Target, a bacterial protein annotated as a GTPase: MSFRTHLESVVNQVEGALACSVMGFDGISVDTFQKDESAELDLNGAWVEYANLLTQLRNAAETLKTGTVSEVSVNSEKVLTVMRLVSPDYFLVLALHADGNFGKGRYVLRVTAPKVRAEL

Starting binder, a 68-residue minibinder: DEDEEEEIYAEHLKVVLALAELFEKKGGKIIEITSYDEYPFEDGTRYIEFEVEFEDLDIIVVFEEDDD

Co-folded model of the target and the binder:
């Protein structure tokens, strides 16, 4: 199982990336790669709240039959957070600096998601 | 006057409004909701995107449809 390699690749490819994680919808991280320079940031606390948000959005989408919610981003003053569905049970989360490359972050997560899913 | 556009977003908007209700319970306030619909990839994947602007943050929700 090589999640760490994929997570590290995401963080290294995206300008401004702070951390990338594979998480369950219960808010529990399977694996996380975080840059040393971002070690002081408490990203996990925010990600637990975002996992709850994503769960509720997915449940609403199922009830209303709107199709799959594939990506949710929460962008605040200092941190951009991109979450991409990997499987029914897991998603990728990528945190970036506010001036990081948001568009590339979204793209790299999209192409990385099937690689991570293959390792589950 | 685009009735087709209104119909396409009605169900997706309900999901986004459920999000808004959750954030209002936590003290958040919606300022604006915008939407965008396109086929950004050659594989035919359709994206419907909503950007929800709150007072202190923006949330973007993307719905994907595999429309063969």
């Amino acid at each position: 199982m090589s999640f760490r390699t994929h997570l590290e690749s995401v963080v290294n490819q995206v300008e401004g990336a702070l951390a990338c994680s594979v998480m369950g919808f219960d808010g529990i991280s399977v694996d996380t790669f975080q840059k040393d320079e971002s070690a002081e940031l408490d990203l996990n606390g925010a990600w637990v709240e975002y996992a709850n948000l994503l769960t509720q959005l997915r449940n609403a989408a199922e009830t209303l039959k709107t199709g799959t919610v594939s990506e949710v981003s929460v962008n605040s003053e200092k941190v951009l957070t991109v979450m991409r569905l990997v499987s029914p049970d897991y998603f990728l989360v990528l945190a970036l600096h506010a001036d990081g490359n948001f568009g590339k972050g979204r793209y790299v997560l999209r192409v990385t998601a099937p690689k991570v899913r293959a390792e589950l | 006057d685009e009735d087709e556009e209104e119909e396409i977003y009605a169900e997706h908007l309900k999901v986004v409004l459920a999000l808004a209700e959750l954030f209002e319970k936590k003290g958040g306030k919606i300022i604006e909701i915008t939407s965008y619909d396109e086929y950004p990839f050659e594989d035919g994947t359709r994206y419907i995107e909503f950007e929800v602007e709150f007072e202190d943050l923006d949330i973007i929700v993307v719905f994907e449809e595999d429309d063969d």

The site combined a target strand, running from Thr68 to Asn75, with neighbouring helices. The binder's third strand paired with that strand through backbone hydrogen bonds, while its first helix lay against target Leu53, Leu57, Ala60 and Leu64. On another side, binder carboxylates met target Arg106 and Arg110. All structures and outcomes here came from computation, and none was checked by experiment.

## Trial 1: H12Q and K14V

In the binder's helix, His12 touched target Thr66 and hydrogen-bonded to its backbone, while Lys14 rested on target Leu64. Predicted binding was essentially unchanged, and the starting binder remained the working design. Gln12 and Val14 kept these contacts, suggesting that neither original side chain was uniquely suited to its place.

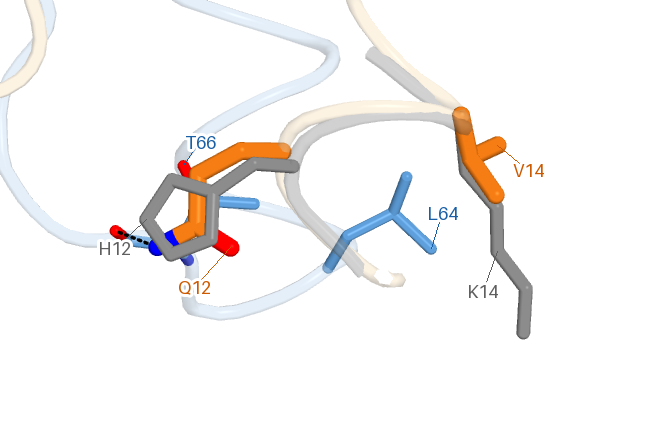
H12Q and K14V beside target Leu64 and Thr66, with old side chains gray, new ones orange and target residues blue. In every panel, a dashed line is a polar contact in that particular model; the description keeps to bonds found in a majority of the models.

## Trial 2: H12Q and I59L

H12Q was now paired with an edit at Ile59, a third-strand residue lying against target Val74. Predicted binding improved, and both edits entered the working design. Leu59 only grazed target Val72, Ser73 and Val74, but binder Phe23 gained contact with Val74. Since H12Q had brought no gain alongside K14V, leucine was the likelier contributor, perhaps by letting nearby hydrophobic groups settle differently.

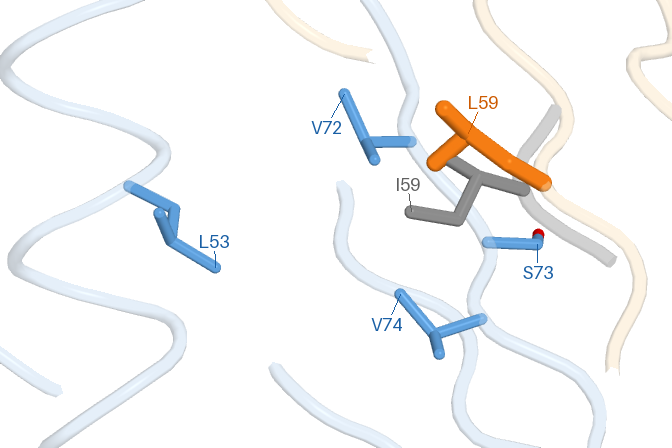
I59L with target Leu53, Val72, Ser73 and Val74.

## Trial 3: L57Y and I60E

On the same binder strand, Leu57 brushed target Val74 to Ser76, and Ile60 lay against target Ser73 and Phe102. The variant had much weaker predicted binding. Tyr57 leaned on Ser76, while Glu60 retained the Phe102 contact, adding a hydrogen bond to Ser73 and a salt bridge to target Arg106. These may not have repaid the cost of stripping water from a carboxylate, although the tyrosine could also have contributed.

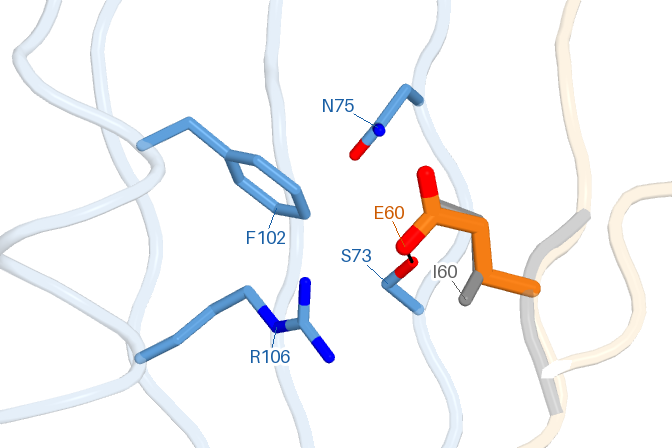
I60E with target Ser73, Asn75, Phe102 and Arg106.

## Trial 4: F41W and D66N

Both edits fell in binder loops, where Phe41 met target Arg110 and Asp66 hydrogen-bonded to target Thr68. Predicted binding stayed about level, and neither was kept. Trp41 touched target Tyr107 instead, and Asn66 found no lasting partner, so the original contacts appeared replaceable.

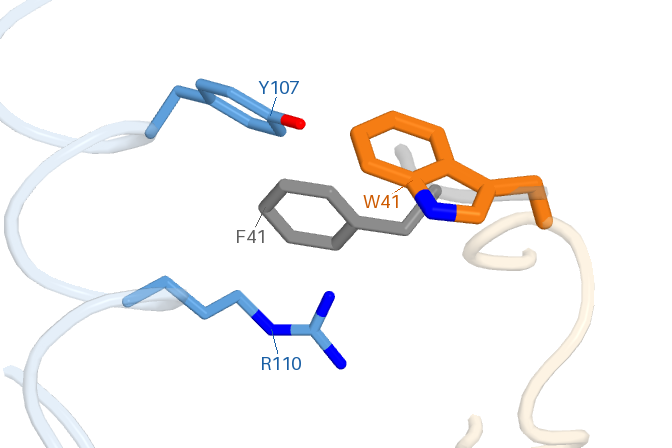
F41W with target Tyr107 and Arg110.

## Trial 5: E11R and E64K

The binder's helical Glu11 touched target Leu64. Its third-strand Glu64 bonded to the backbone of target Thr68, hydrogen-bonded to Ser70 and formed a salt bridge with Arg84. Predicted binding was stronger, and both edits were carried forward. Arg11 still touched Leu64, whereas Lys64 kept only the backbone bond, and binder Asp43 lost its salt bridge to target Arg110. These contacts did not explain the gain.

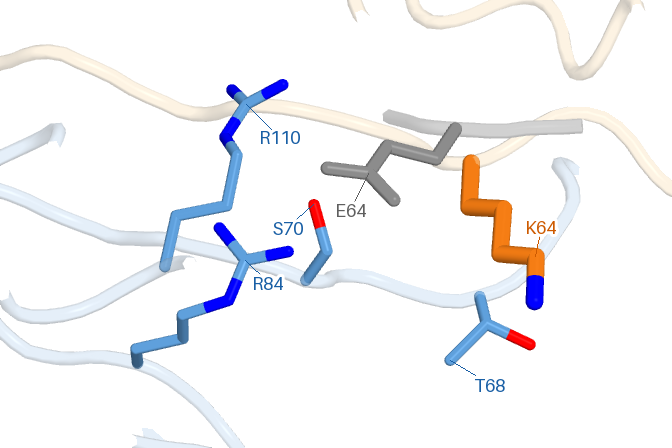
E64K with target Thr68, Ser70, Arg84 and Arg110.

## Trial 6: D58F and L59E

Binder Asp58 paired through its backbone with target Asn75, and Leu59 lightly touched target Val72 to Val74. Predicted binding fell sharply, and the binder could no longer be placed reliably. A charge facing the target's valines was a plausible cause, though the effect of Phe58 could not be separated.

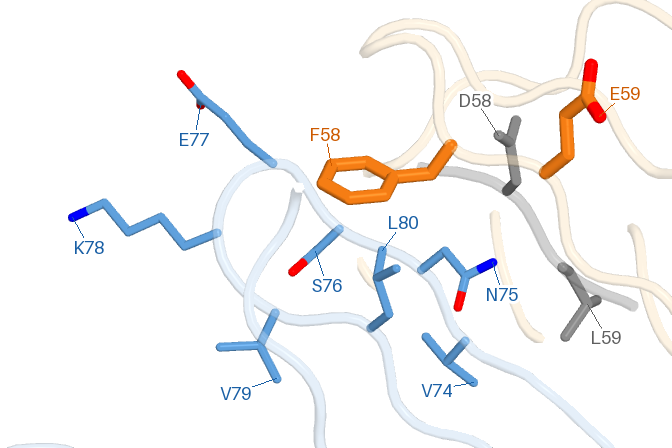
D58F and L59E laid onto the earlier design's pose, with target Val74 to Leu80.

## Trial 7: V15S and L57R

Val15, in the binder's helix, contacted target Ala60 and Leu64, while binder Leu57 skimmed target Asn75 and Ser76. A large reduction in predicted binding followed. Ser15 retained only Ala60, and Arg57 rested on Ser76. A small hydroxyl side chain probably covered the nonpolar target helix poorly, but the arginine may have shared responsibility.

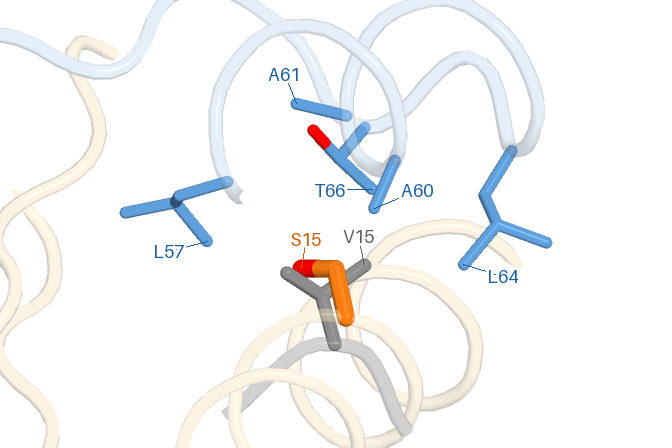
V15S with target Leu57, Ala60, Ala61, Leu64 and Thr66.

## Trial 8: L59K and K64R

Binder Leu59 lay beside target Val72 and Val74, and Lys64 made its backbone bond to target Thr68. Predicted binding was far weaker, with no dependable placement of the binder. K64R preserved charge, making Lys59 the stronger suspect. Together with trial 6, this suggested that the valine patch disfavored a charge of either sign.

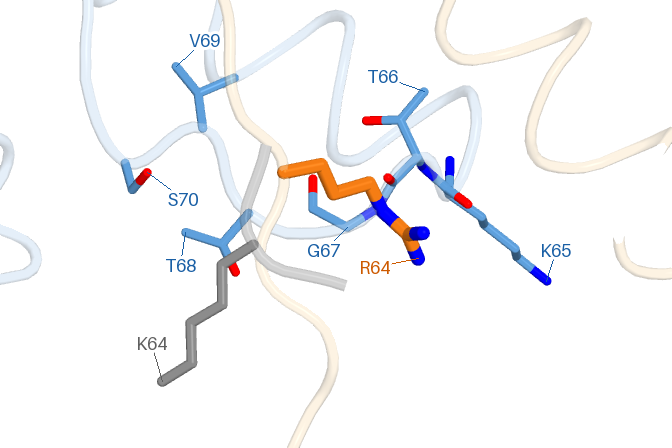
K64R laid onto the earlier design's pose, with target Lys65 to Ser70.

## Trial 9: F23L and L57A

The binder's helical Phe23 contacted target Leu53 and Val74, and its Leu57 just reached target Asn75 and Ser76. Predicted binding was reduced. Ala57 kept a similarly light contact, but Leu23 only grazed the aromatic ring's partners, so it was probably too small to span them.

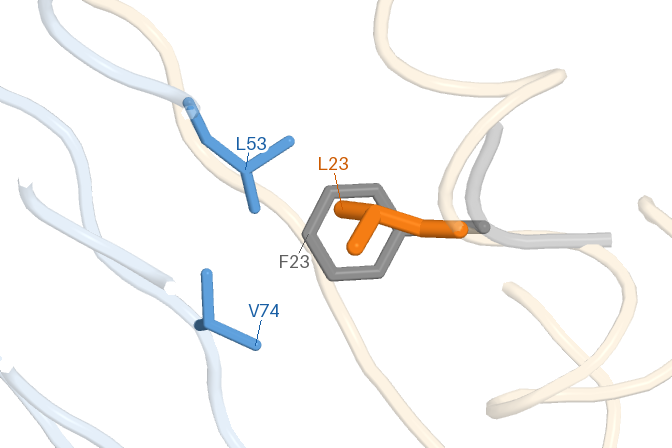
F23L with target Leu53 and Val74.

## Trial 10: I30L and D66P

Of these binder loop residues, Ile30 had no persistent target contact, and Asp66 brushed target Gly67 and Thr68. The pair improved predicted binding and joined the working design. Leu30 still lacked a partner, while Pro66 settled against target Thr66 and Gly67, and binder Leu57 and Leu59 met target Ser76 and Val74 more firmly. Proline restricts the backbone and may have steadied the end of the pairing strand, although an indirect effect of Leu30 remained possible.

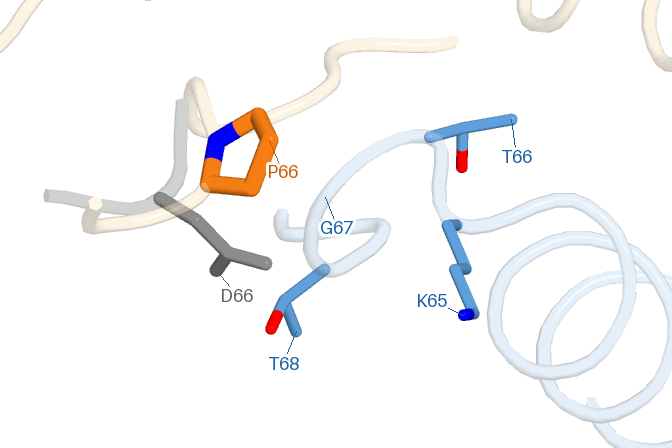
D66P with target Lys65, Thr66, Gly67 and Thr68.

## Trial 11: L19W and V62L

Leu19, in the binder's helix, sat against target Leu53 and Leu57. Binder Val62 paired with the backbone of target Ser70 and Glu71 and touched the latter's surface. Predicted binding weakened. Trp19 reached target Val72 and hydrogen-bonded to the Leu53 backbone, but Leu62 lost a bond to Ser70, and binder Arg11 lost one to target Lys65. The bulky indole may have displaced neighbouring parts of the interface.

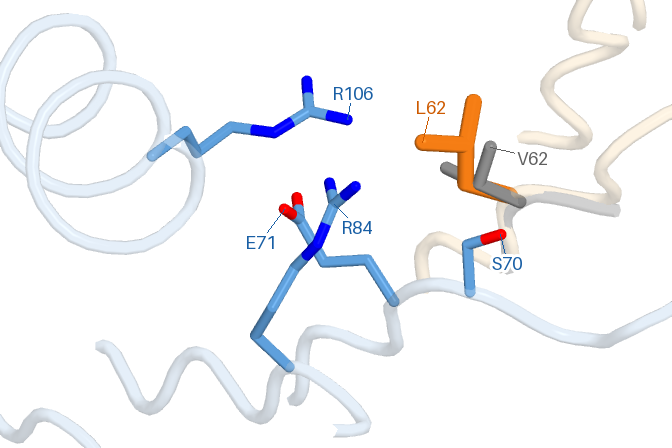
V62L with target Ser70, Glu71, Arg84 and Arg106.

## Trial 12: E49F and F63L

Glu49, on the binder's second strand, formed a salt bridge with target Arg106, and binder Phe63 covered target Thr66 and Val69. Predicted binding dropped steeply. Phe49 lay against Arg106 without complementing its charge, and Leu63 retained only Val69. Either the missing ion pair or the reduced coverage could have accounted for the decline.

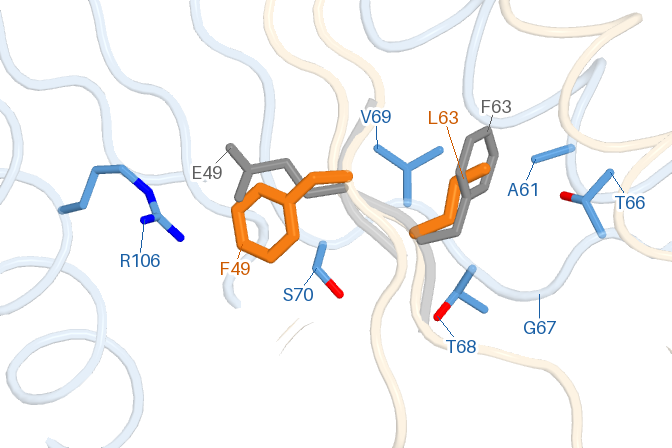
F63L and E49F with target Ala61, Thr66 to Ser70, and Arg106.

## Trial 13: L19F and V62I

These edits revisited binder Leu19, facing target Leu53 and Leu57, and Val62, paired with target Ser70 and Glu71. Again predicted binding was reduced. Phe19 added contact with target Val72, and Ile62 preserved valine's interactions. The contacts offered no clear cause, though, as in trial 11, enlarging both residues may have crowded the interface.

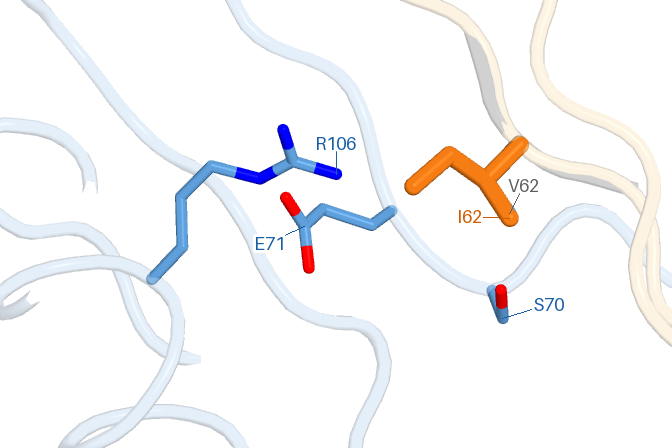
V62I with target Ser70, Glu71 and Arg106.

## Trial 14: R11T and V62I

In the working design, Arg11 touched target Leu64 and hydrogen-bonded to the backbone of Leu64 and Lys65, while Val62 lay along target Ser70 and Glu71. Predicted binding was greatly reduced. Ile62 again kept its contacts, but Thr11 touched Leu64 and Thr66 without the hydrogen bonds. Arginine's long side chain can reach carbonyls exposed at the end of a helix, and losing that reach probably mattered.

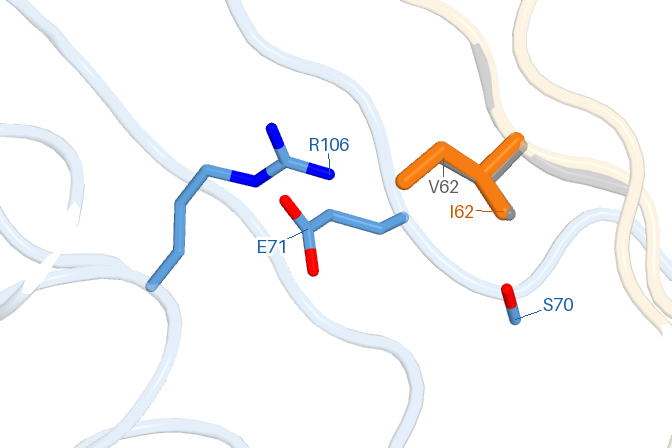
V62I beside target Ser70, Glu71 and Arg106.

## Trial 15: Q12N and I60S

Binder Gln12 touched target Thr66 and bonded to its backbone, and binder Ile60 rested on target Phe102. Shortening both left predicted binding much weaker. Asn12 bonded to target Gly67 instead, while Ser60 gained a hydrogen bond to Ser73 but left Phe102. New salt bridges from binder Glu38 to target Arg106 and Arg110 apparently could not offset the lost packing.

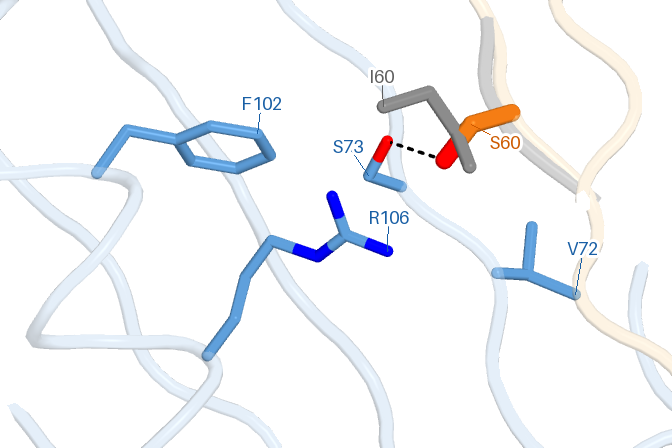
I60S with target Val72, Ser73, Phe102 and Arg106.

## Trial 16: E38N and I60V

Glu38, on the binder's first strand, made glancing contact with target Arg106, and Ile60 met target Phe102. Predicted binding declined. Asn38 had no steady partner, and Val60 kept its backbone bond to target Ser73 but no longer reached Phe102. Isoleucine's extra carbon probably helped, though removing a negative charge near Arg106 may also have counted.

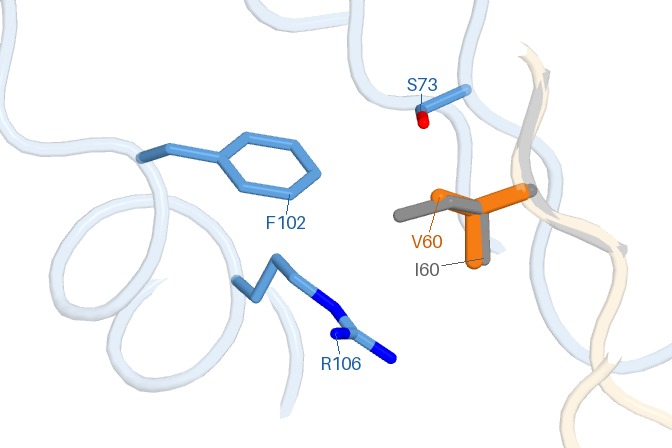
I60V with target Ser73, Phe102 and Arg106.

## The resulting design

The best design was the working design from trial 10. It carried E11R, H12Q, I30L, I59L, E64K and D66P, and had a confidently modelled interface and much stronger predicted binding than the starting binder.

Final sequence: DEDEEEEIYARQLKVVLALAELFEKKGGKLIEITSYDEYPFEDGTRYIEFEVEFEDLDLIVVFKEPDD

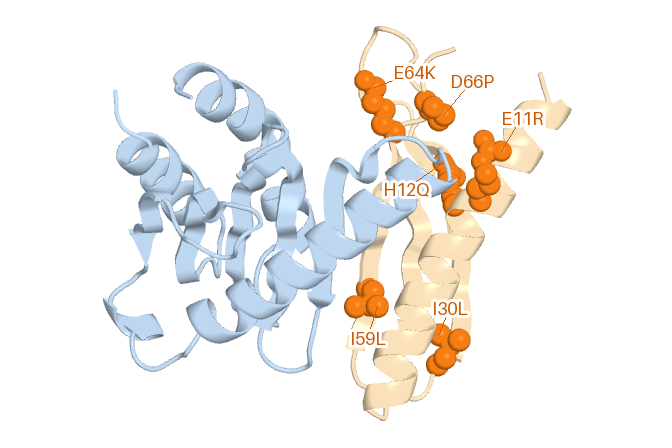
The final complex, with the target pale blue, the binder pale orange and side chains that differ from the start as orange spheres.

## What the target wanted

Because edits came in pairs, individual preferences remained inferences. The predictions favored a binder strand, residues 58 to 64, paired with the target backbone and bearing well-fitted hydrophobic side chains: Leu59 at target Val74, Ile60 at Phe102, Val62 at Glu71, and Phe63 over Thr66 and Val69. Pro66 suited the loop just beyond it.

In the binder's helix, they favored long hydrogen-bond donors, Arg11 and Gln12, for the backbone of target Leu64 to Thr66, then nonpolar Val15, Leu19 and Phe23 along target Ala60, Leu57 and Leu53. Binder Glu49 supplied a counter-charge for target Arg106.

The predictions argued against charge at binder position 59, smaller or polar residues at 60, shortening 11, 12, 15, 23 or 63, and enlarging 19 and 62 together. Extra salt bridges did not reliably improve predicted binding, and preserving strand pairing and close nonpolar fit appeared to matter more.